# Side-chain replacements in a minibinder against CheX

The target was the CheY-P phosphatase CheX from Eubacteriales, or possibly one domain of it.

Target sequence: MKQGLDVKHINPFLQSTMKIFENAAQIKLVLGKPSVAVLDFPDHILALQVGVTGDLKGQVLLVMTIDNAKTVASKMMFGMPVTELDEMSTSALSELSNMIMGNTATLFSTQSIRIDITPPMVMLGTQMHITSEAQALKVPLIFEGNELVSLYICVAKE

Starting binder: MNALVIFILMSQLRMIKKLAKRFLKELVDLIKKGGSDEEIKAKVKKMKKIVKKFFKRFKKIAKNDDDDEEEEEEIDEFVEEIIKEEFKERLQ

Here is the predicted structure of the unmutated complex.
Amino acid sequence: MKQGLDVKHINPFLQSTMKIFENAAQIKLVLGKPSVAVLDFPDHILALQVGVTGDLKGQVLLVMTIDNAKTVASKMMFGMPVTELDEMSTSALSELSNMIMGNTATLFSTQSIRIDITPPMVMLGTQMHITSEAQALKVPLIFEGNELVSLYICVAKE
Amino acid sequence: MNALVIFILMSQLRMIKKLAKRFLKELVDLIKKGGSDEEIKAKVKKMKKIVKKFFKRFKKIAKNDDDDEEEEEEIDEFVEEIIKEEFKERLQ
């Protein structure tokens, strides 16, 4: 049996995502049902990918439709309308990812788990297929009754 | 002030600075193109709205000392139940 997911290695990512979306973007998310997933994205999406090293190794992705990415970016920009994703709007989304992962590292540190994070990579495209050595846990995140973003946690203990 | 609040406030300061720089560039370009007083006023009004929203959020976040312990426990319990249930078959 492959090494399973440990809840204590998942919760800091979830807690940070929920808190940062609410406090930084004024988006109160509701957790959807987690599932084991593959990183296969047929639709037109934006993904924010962050690498993880240290006591945990792998990657974390925030994945959203282009329209949802515009909504989140506009919230980050104090309601500035975002009709097209440009450098400023993608930078806003990268800042959101940085805050999430920075707080995640702080929460892990309180548990004596040390991680290092990479700068986020912004990926735009259709029919993306991403391989991962660790199992991917998908957690849909719901806003106003609809999935706004999905968090993919693809980490394992080193 | 905790580290998360500082992260958010600093990110908001960086963002409003970027927006202000874009606004100033766009305003100067509009003036150089001979933009009307109405066009200039509309652009300024839009930026005022954004700055007002920035201050409202900044003030709210700076005052909001987090009492999140209860919320964190609820998330932990929810996640534990779902993960155990989702992976129950893998332990068989």

Every structure here was computed, and every statement about binding is a prediction drawn from a modelled interface, not a measurement.

## Mutant 1: E72S

E72S, in the binder's third helix, left predicted binding about level with the starting design, which served as the template. Glu72 had formed a salt bridge with target Lys19, whereas the short serine found no steady partner. Binder Asp68 also lost its bridge to that lysine, and Asp76 its hydrogen bonds to the target. These polar links apparently contributed little, and the template was kept.

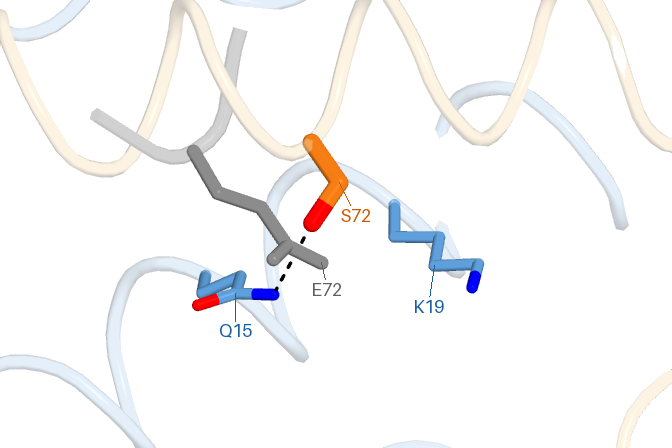
E72S near target Gln15 and Lys19, with the old side chain in gray, the new one in orange and target residues in blue. These views use one predicted model apiece and draw its polar contacts as dashes; only those that persist from model to model count as bonds in the text.

## Mutant 2: F54I and V79I

Combining F54I in the second helix with V79I in the third gave a far poorer predicted binder. Ile54 still touched target Phe78, as the phenylalanine had, but Ile79 lost the valine's contacts with target Asn11 and Leu14. The binder shifted, and its Leu4 parted from target Ile20. Losing an aromatic partner for target Phe78 may have hurt, as may the extra bulk at position 79. Neither replacement was tested alone, and both were discarded.

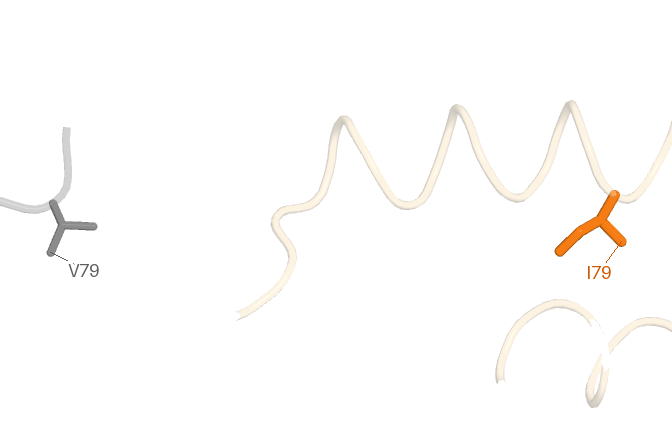
V79I, with the old binder laid onto the new pose and no target residue near enough to draw.

## Mutant 3: D76E

The third-helix replacement D76E made no appreciable difference in silico and was not kept. Asp76 had hydrogen-bonded to target Asn11 and Gln15. Glutamate, with the same charge on a longer arm, still rested against Asn11 but made neither bond, suggesting that those bonds were dispensable.

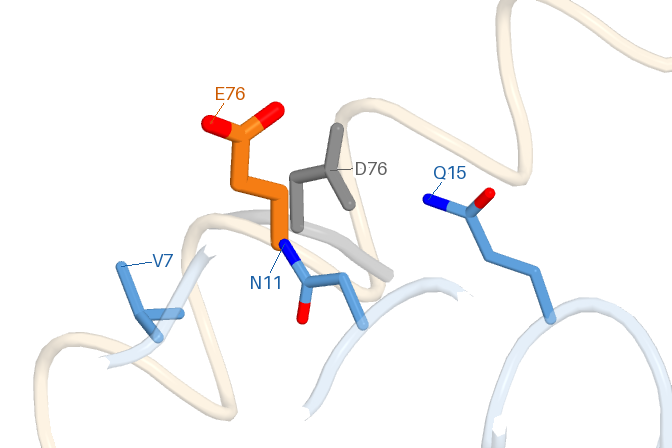
D76E beside target Val7, Asn11 and Gln15.

## Mutant 4: F78Y and I82V

With F78Y and I82V in its third helix, the design was predicted to bind about as well as the template, which stayed in place. Binder Tyr78 preserved the ring's contact with target Leu31 and added a hydrogen bond to its backbone. Val82 met target Pro34 as isoleucine had. Elsewhere, binder Ile75 reached target Gln15, while binder Glu71 lost its salt bridge to target Lys28. The gains and losses may have cancelled, or all been minor.

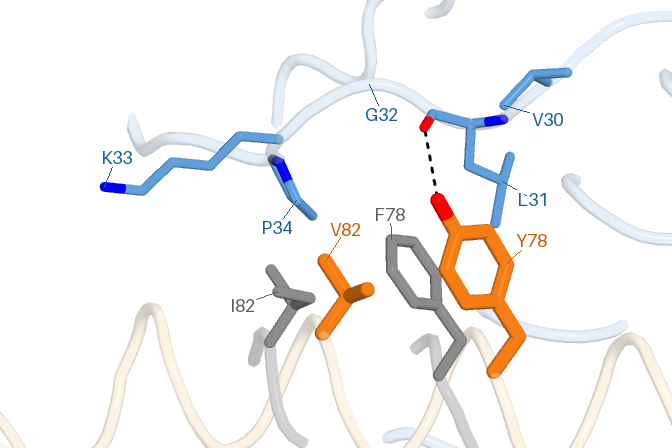
F78Y and I82V alongside the target stretch from Val30 to Pro34.

## Mutant 5: L4T and K53Q

L4T in the first helix and K53Q in the second together produced a comparable predicted binder, and neither was retained. Leu4 had lain against target Lys19, Ile20 and Asn103; the smaller, polar threonine kept only Asn103, now with a hydrogen bond. Gln53 touched target Phe78 much as lysine had, so that contact seemed not to need a charge. The pose also shifted without a clear net cost.

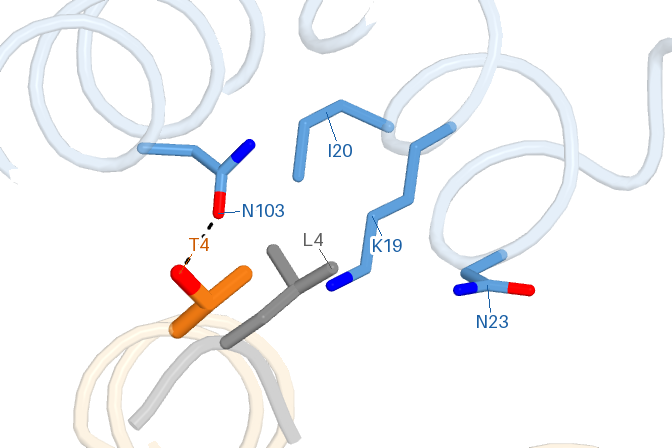
L4T with target Lys19, Ile20, Asn23 and Asn103.

## Mutant 6: I82V

On its own, I82V neither outperformed nor underperformed the template in silico, and it was set aside. This time the shorter side chain lost steady contact with target Pro34, and nearby binder Glu86 came away from target Ser35. That part of the third helix appeared to provide little grip.

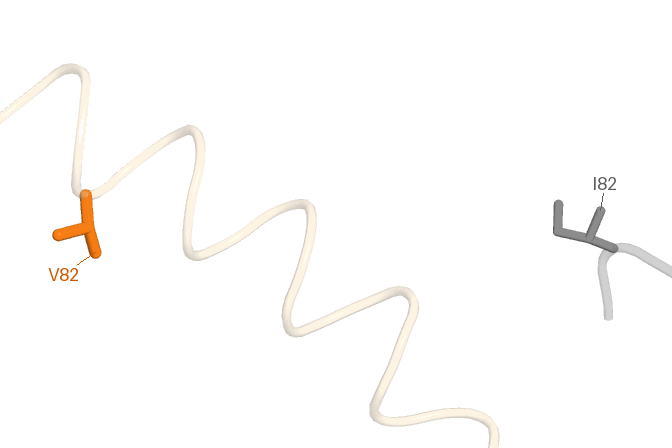
I82V, with the old binder superimposed on the new pose and no target residue within drawing range.

## Mutant 7: D66Y and D76K

Predicted binding held steady with D66Y, in a binder loop, and D76K, in the third helix. Asp66 had had no regular partner, but tyrosine reached target Asn23 and hydrogen-bonded to it. Lys76 stayed against target Asn11 while giving up the aspartate's hydrogen bonds. Even a charge reversal was thus tolerated at position 76, at least in this pairing. The template did not change.

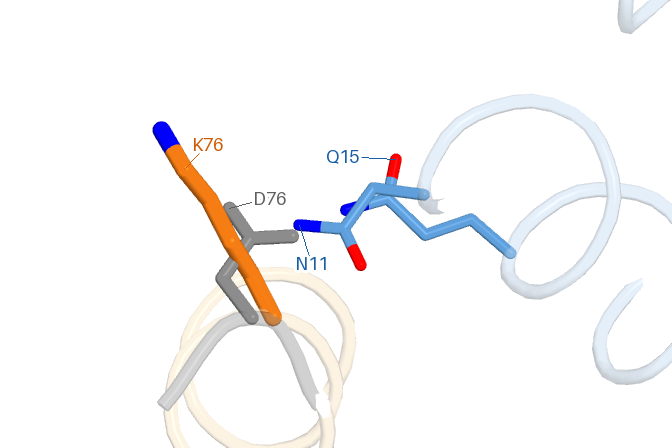
D76K next to target Asn11 and Gln15.

## Mutant 8: E72M

The E72M mutant was expected to be neither a stronger nor a weaker binder, and was not adopted. Methionine exchanged the salt bridge with target Lys19 for packing against Gln15 and Lys19. Together with the serine result, this suggested that binder position 72 had no particular need for a negative charge.

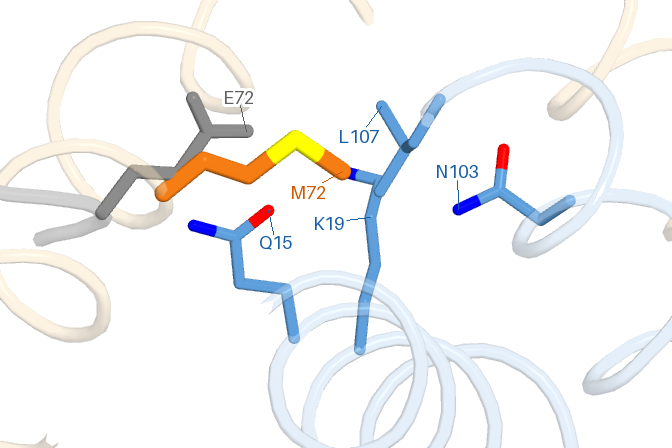
E72M among target Gln15, Lys19, Asn103 and Leu107.

## Mutant 9: I82L and E86D

The conservative pair I82L and E86D roughly matched the template in silico and went no further. Ile82 had touched target Pro34, and Glu86 target Ser35. With the branch moved in one side chain and the other shortened, neither contact persisted, again hinting that this target segment mattered little.

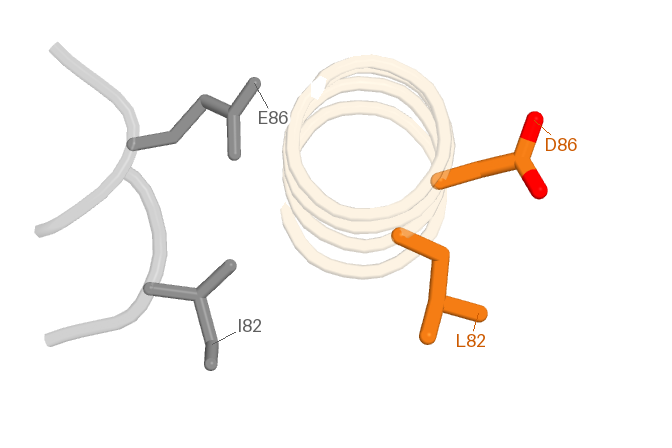
E86D and I82L, with the old binder overlaid on the new pose and no target residue close enough to show.

## Mutant 10: L91A

Trimming the end of the third helix with L91A had no clear effect on predicted binding, so leucine stayed. Neither side chain contacted the target consistently, leaving little to lose. The salt bridge from binder Asp68 to target Lys19 disappeared, once more without evident cost.

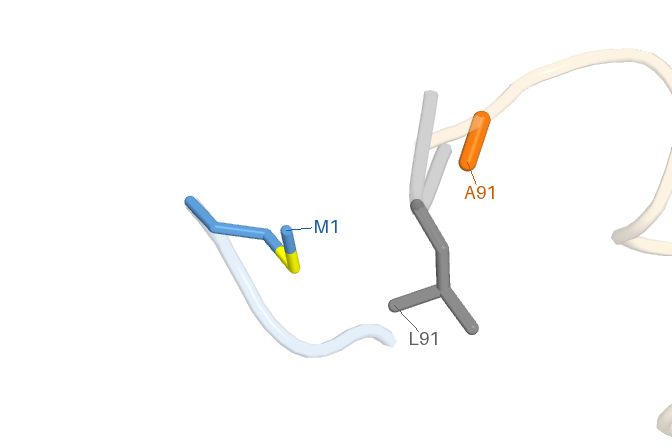
L91A shown with target Met1.

## Mutant 11: R14Q

R14Q, in the first helix, yielded a similar predicted binder and was not carried forward. Arg14 had formed a salt bridge with target Glu95, while neutral glutamine made no lasting contact. One possible reason is that salt bridges often gain little overall, because both charges must give up favorable interactions with water.

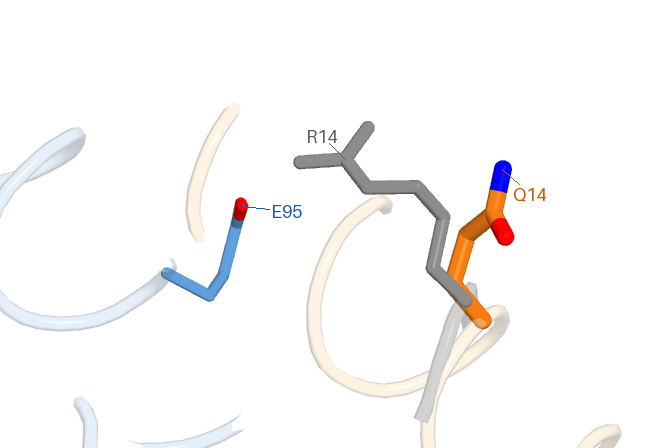
R14Q opposite target Glu95.

## Mutant 12: I82V and E86S

The modelled interface was about as good with I82V and E86S as without them. The smaller side chains let go of target Pro34 and Ser35, and further back along the third helix, links to target Gln15, Met18 and Lys28 vanished too. Such tolerance suggested that the binder's main hold lay elsewhere. The starting design remained the template.

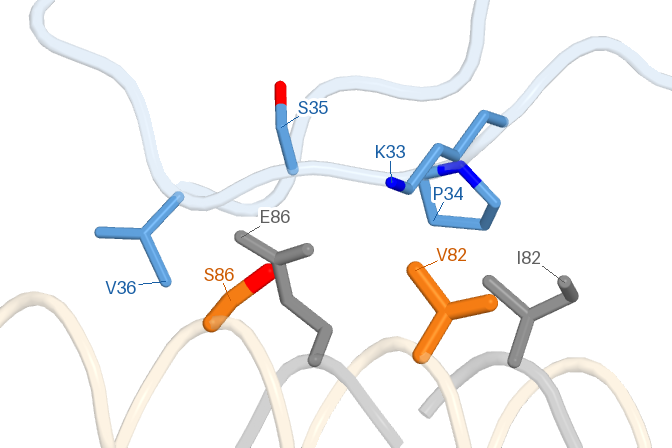
E86S and I82V near target Lys33, Pro34, Ser35 and Val36.

## Mutant 13: L4F and K46L

The mutant carrying L4F and K46L outperformed the template in silico. In the first helix, Phe4 kept leucine's contacts with target Lys19, Ile20 and Asn103 and extended to Asn23. In the second, Lys46 had had no steady partner, whereas Leu46 settled against Met80 and Pro81 in a target loop.

The broad ring plausibly covered more surface, and leucine suited the nonpolar loop residues, but their contributions could not be separated. Although binder Ile8 lost touch with target Ala24, this mutant became the new template.

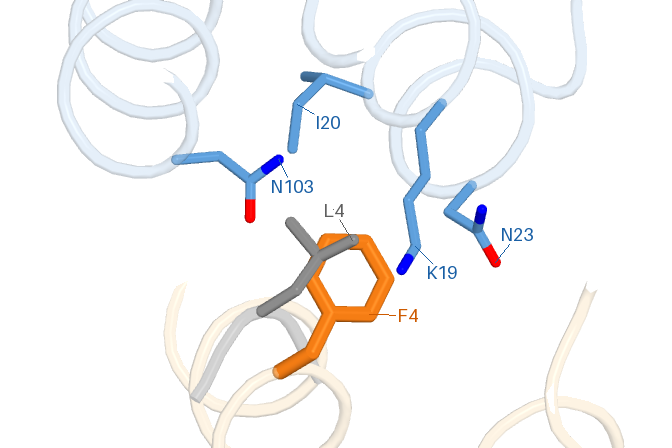
L4F against target Lys19, Ile20, Asn23 and Asn103.

## Mutant 14: F7M

With F7M in the first helix, the modelled interface improved. Both phenylalanine and methionine lay against target Met99, so the partner at this position did not explain the gain. However, neighboring binder Ile8 recovered its contact with target Ala24. A flexible methionine may have let the helix seat more comfortably than a rigid ring did. F7M joined L4F and K46L in the template.

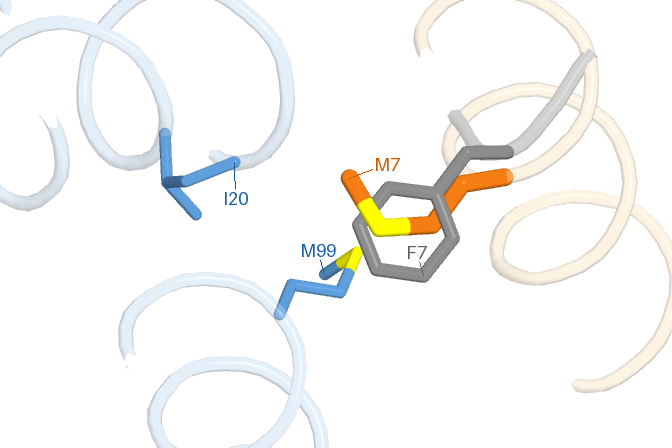
F7M beside target Ile20 and Met99.

## Mutant 15: I8L

I8L was predicted to bind much like the updated template and was not kept. Leucine met the same target residues as isoleucine, Asn23 and Ala24, so either shape seemed to fit this first-helix site. Added contacts elsewhere, including a hydrogen bond from binder Arg57 to the backbone of target Ala24, brought no clear benefit.

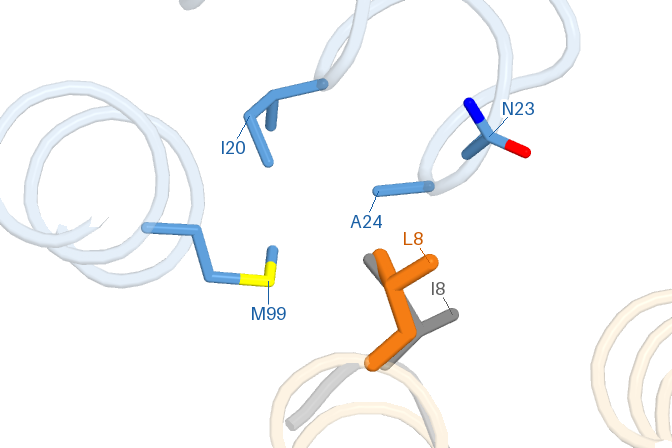
I8L with target Ile20, Asn23, Ala24 and Met99.

## Mutant 16: L19V and R57A

L19V in the first helix and R57A in the second left expected binding essentially unchanged. Val19 retained target Met77 and Met80 but lacked leucine's reach to Phe78 and Met88. Ala57 still touched target Phe78, without arginine's contact with Gln26 or its hydrogen bond to the Lys75 backbone.

The binder shifted, bringing its Met15 against target Met76 and its Arg22 against target Met80, which may have offset the losses. Neither replacement entered the template.

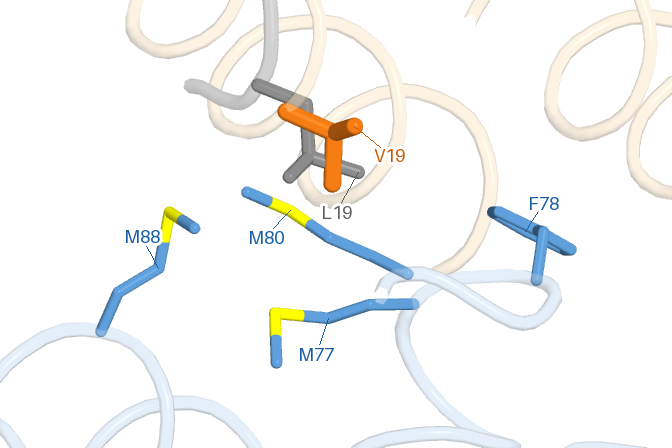
L19V among target Met77, Phe78, Met80 and Met88.

## Mutant 17: I50F

Placing I50F in the second helix gave a design that was predicted to bind worse. Phe50 kept isoleucine's contacts with target Phe78 and Met80 and added Gly79, but binder Leu46, a helical turn away, lost both Met80 and Pro81. The larger ring probably crowded its neighbor off the target loop, so the template retained Ile50.

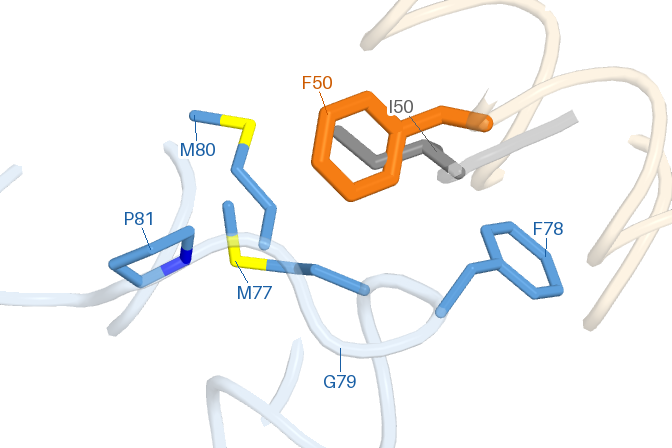
I50F beside the target segment from Met77 to Pro81.

## Mutant 18: D29N

D29N performed on a par with the template in silico and was left out. Neither aspartate nor asparagine at this first-helix position engaged the target steadily, which likely explains why removing the charge mattered so little.

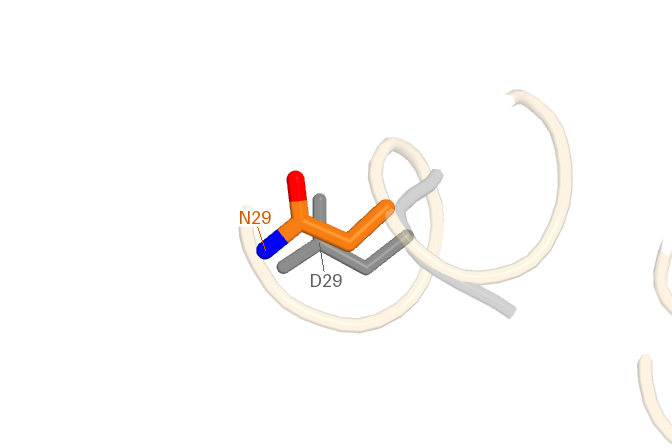
D29N, with no target residue near enough to be drawn.

## What the predictions favored against CheX

The best design overall was mutant 14, carrying L4F, F7M and K46L. It was expected to be a stronger binder than the starting design, and its interface was modelled with confidence.

Final binder: MNAFVIMILMSQLRMIKKLAKRFLKELVDLIKKGGSDEEIKAKVKLMKKIVKKFFKRFKKIAKNDDDDEEEEEEIDEFVEEIIKEEFKERLQ

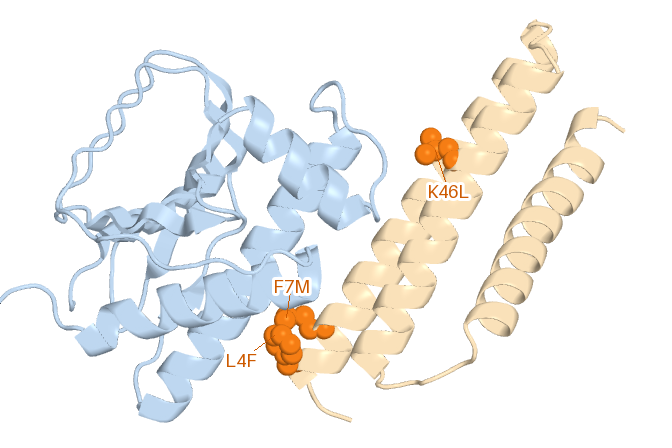
The whole final complex, with the target in pale blue, the binder in pale orange and the side chains changed by L4F, F7M and K46L as orange spheres.

The predictions favored a largely nonpolar face built from the binder's first two helices. One part surrounded target Phe78 and its neighbors Met77, Met80 and Pro81, using binder Met15, Ile16, Leu19, Leu46, Ile50 and Phe54, with Gln12, Lys53 and Arg57 also leaning on the ring. The other covered the target helices around Ile20, Asn23, Ala24, Met99 and Asn103. There the models preferred flexible methionine to phenylalanine at binder position 7 and accepted isoleucine or leucine at 8. An aromatic residue at 4 and leucine at 46 were favored as a pair.

Polar contacts completed the face: binder Ser11 and Arg14 with target Glu95, Lys18 with target Ser91, and Arg22 with target Asp86. Of these binder residues only Arg14 was varied, and its charge appeared optional. Replacements in the third helix brought no predicted gain, and that helix made no steady contacts in the final complex.

The predictions argued against a bulky ring at binder position 50 and against combining F54I with V79I. They gave little reward for extra hydrogen bonds, and appeared to favor nonpolar side chains that covered the target without displacing their neighbors.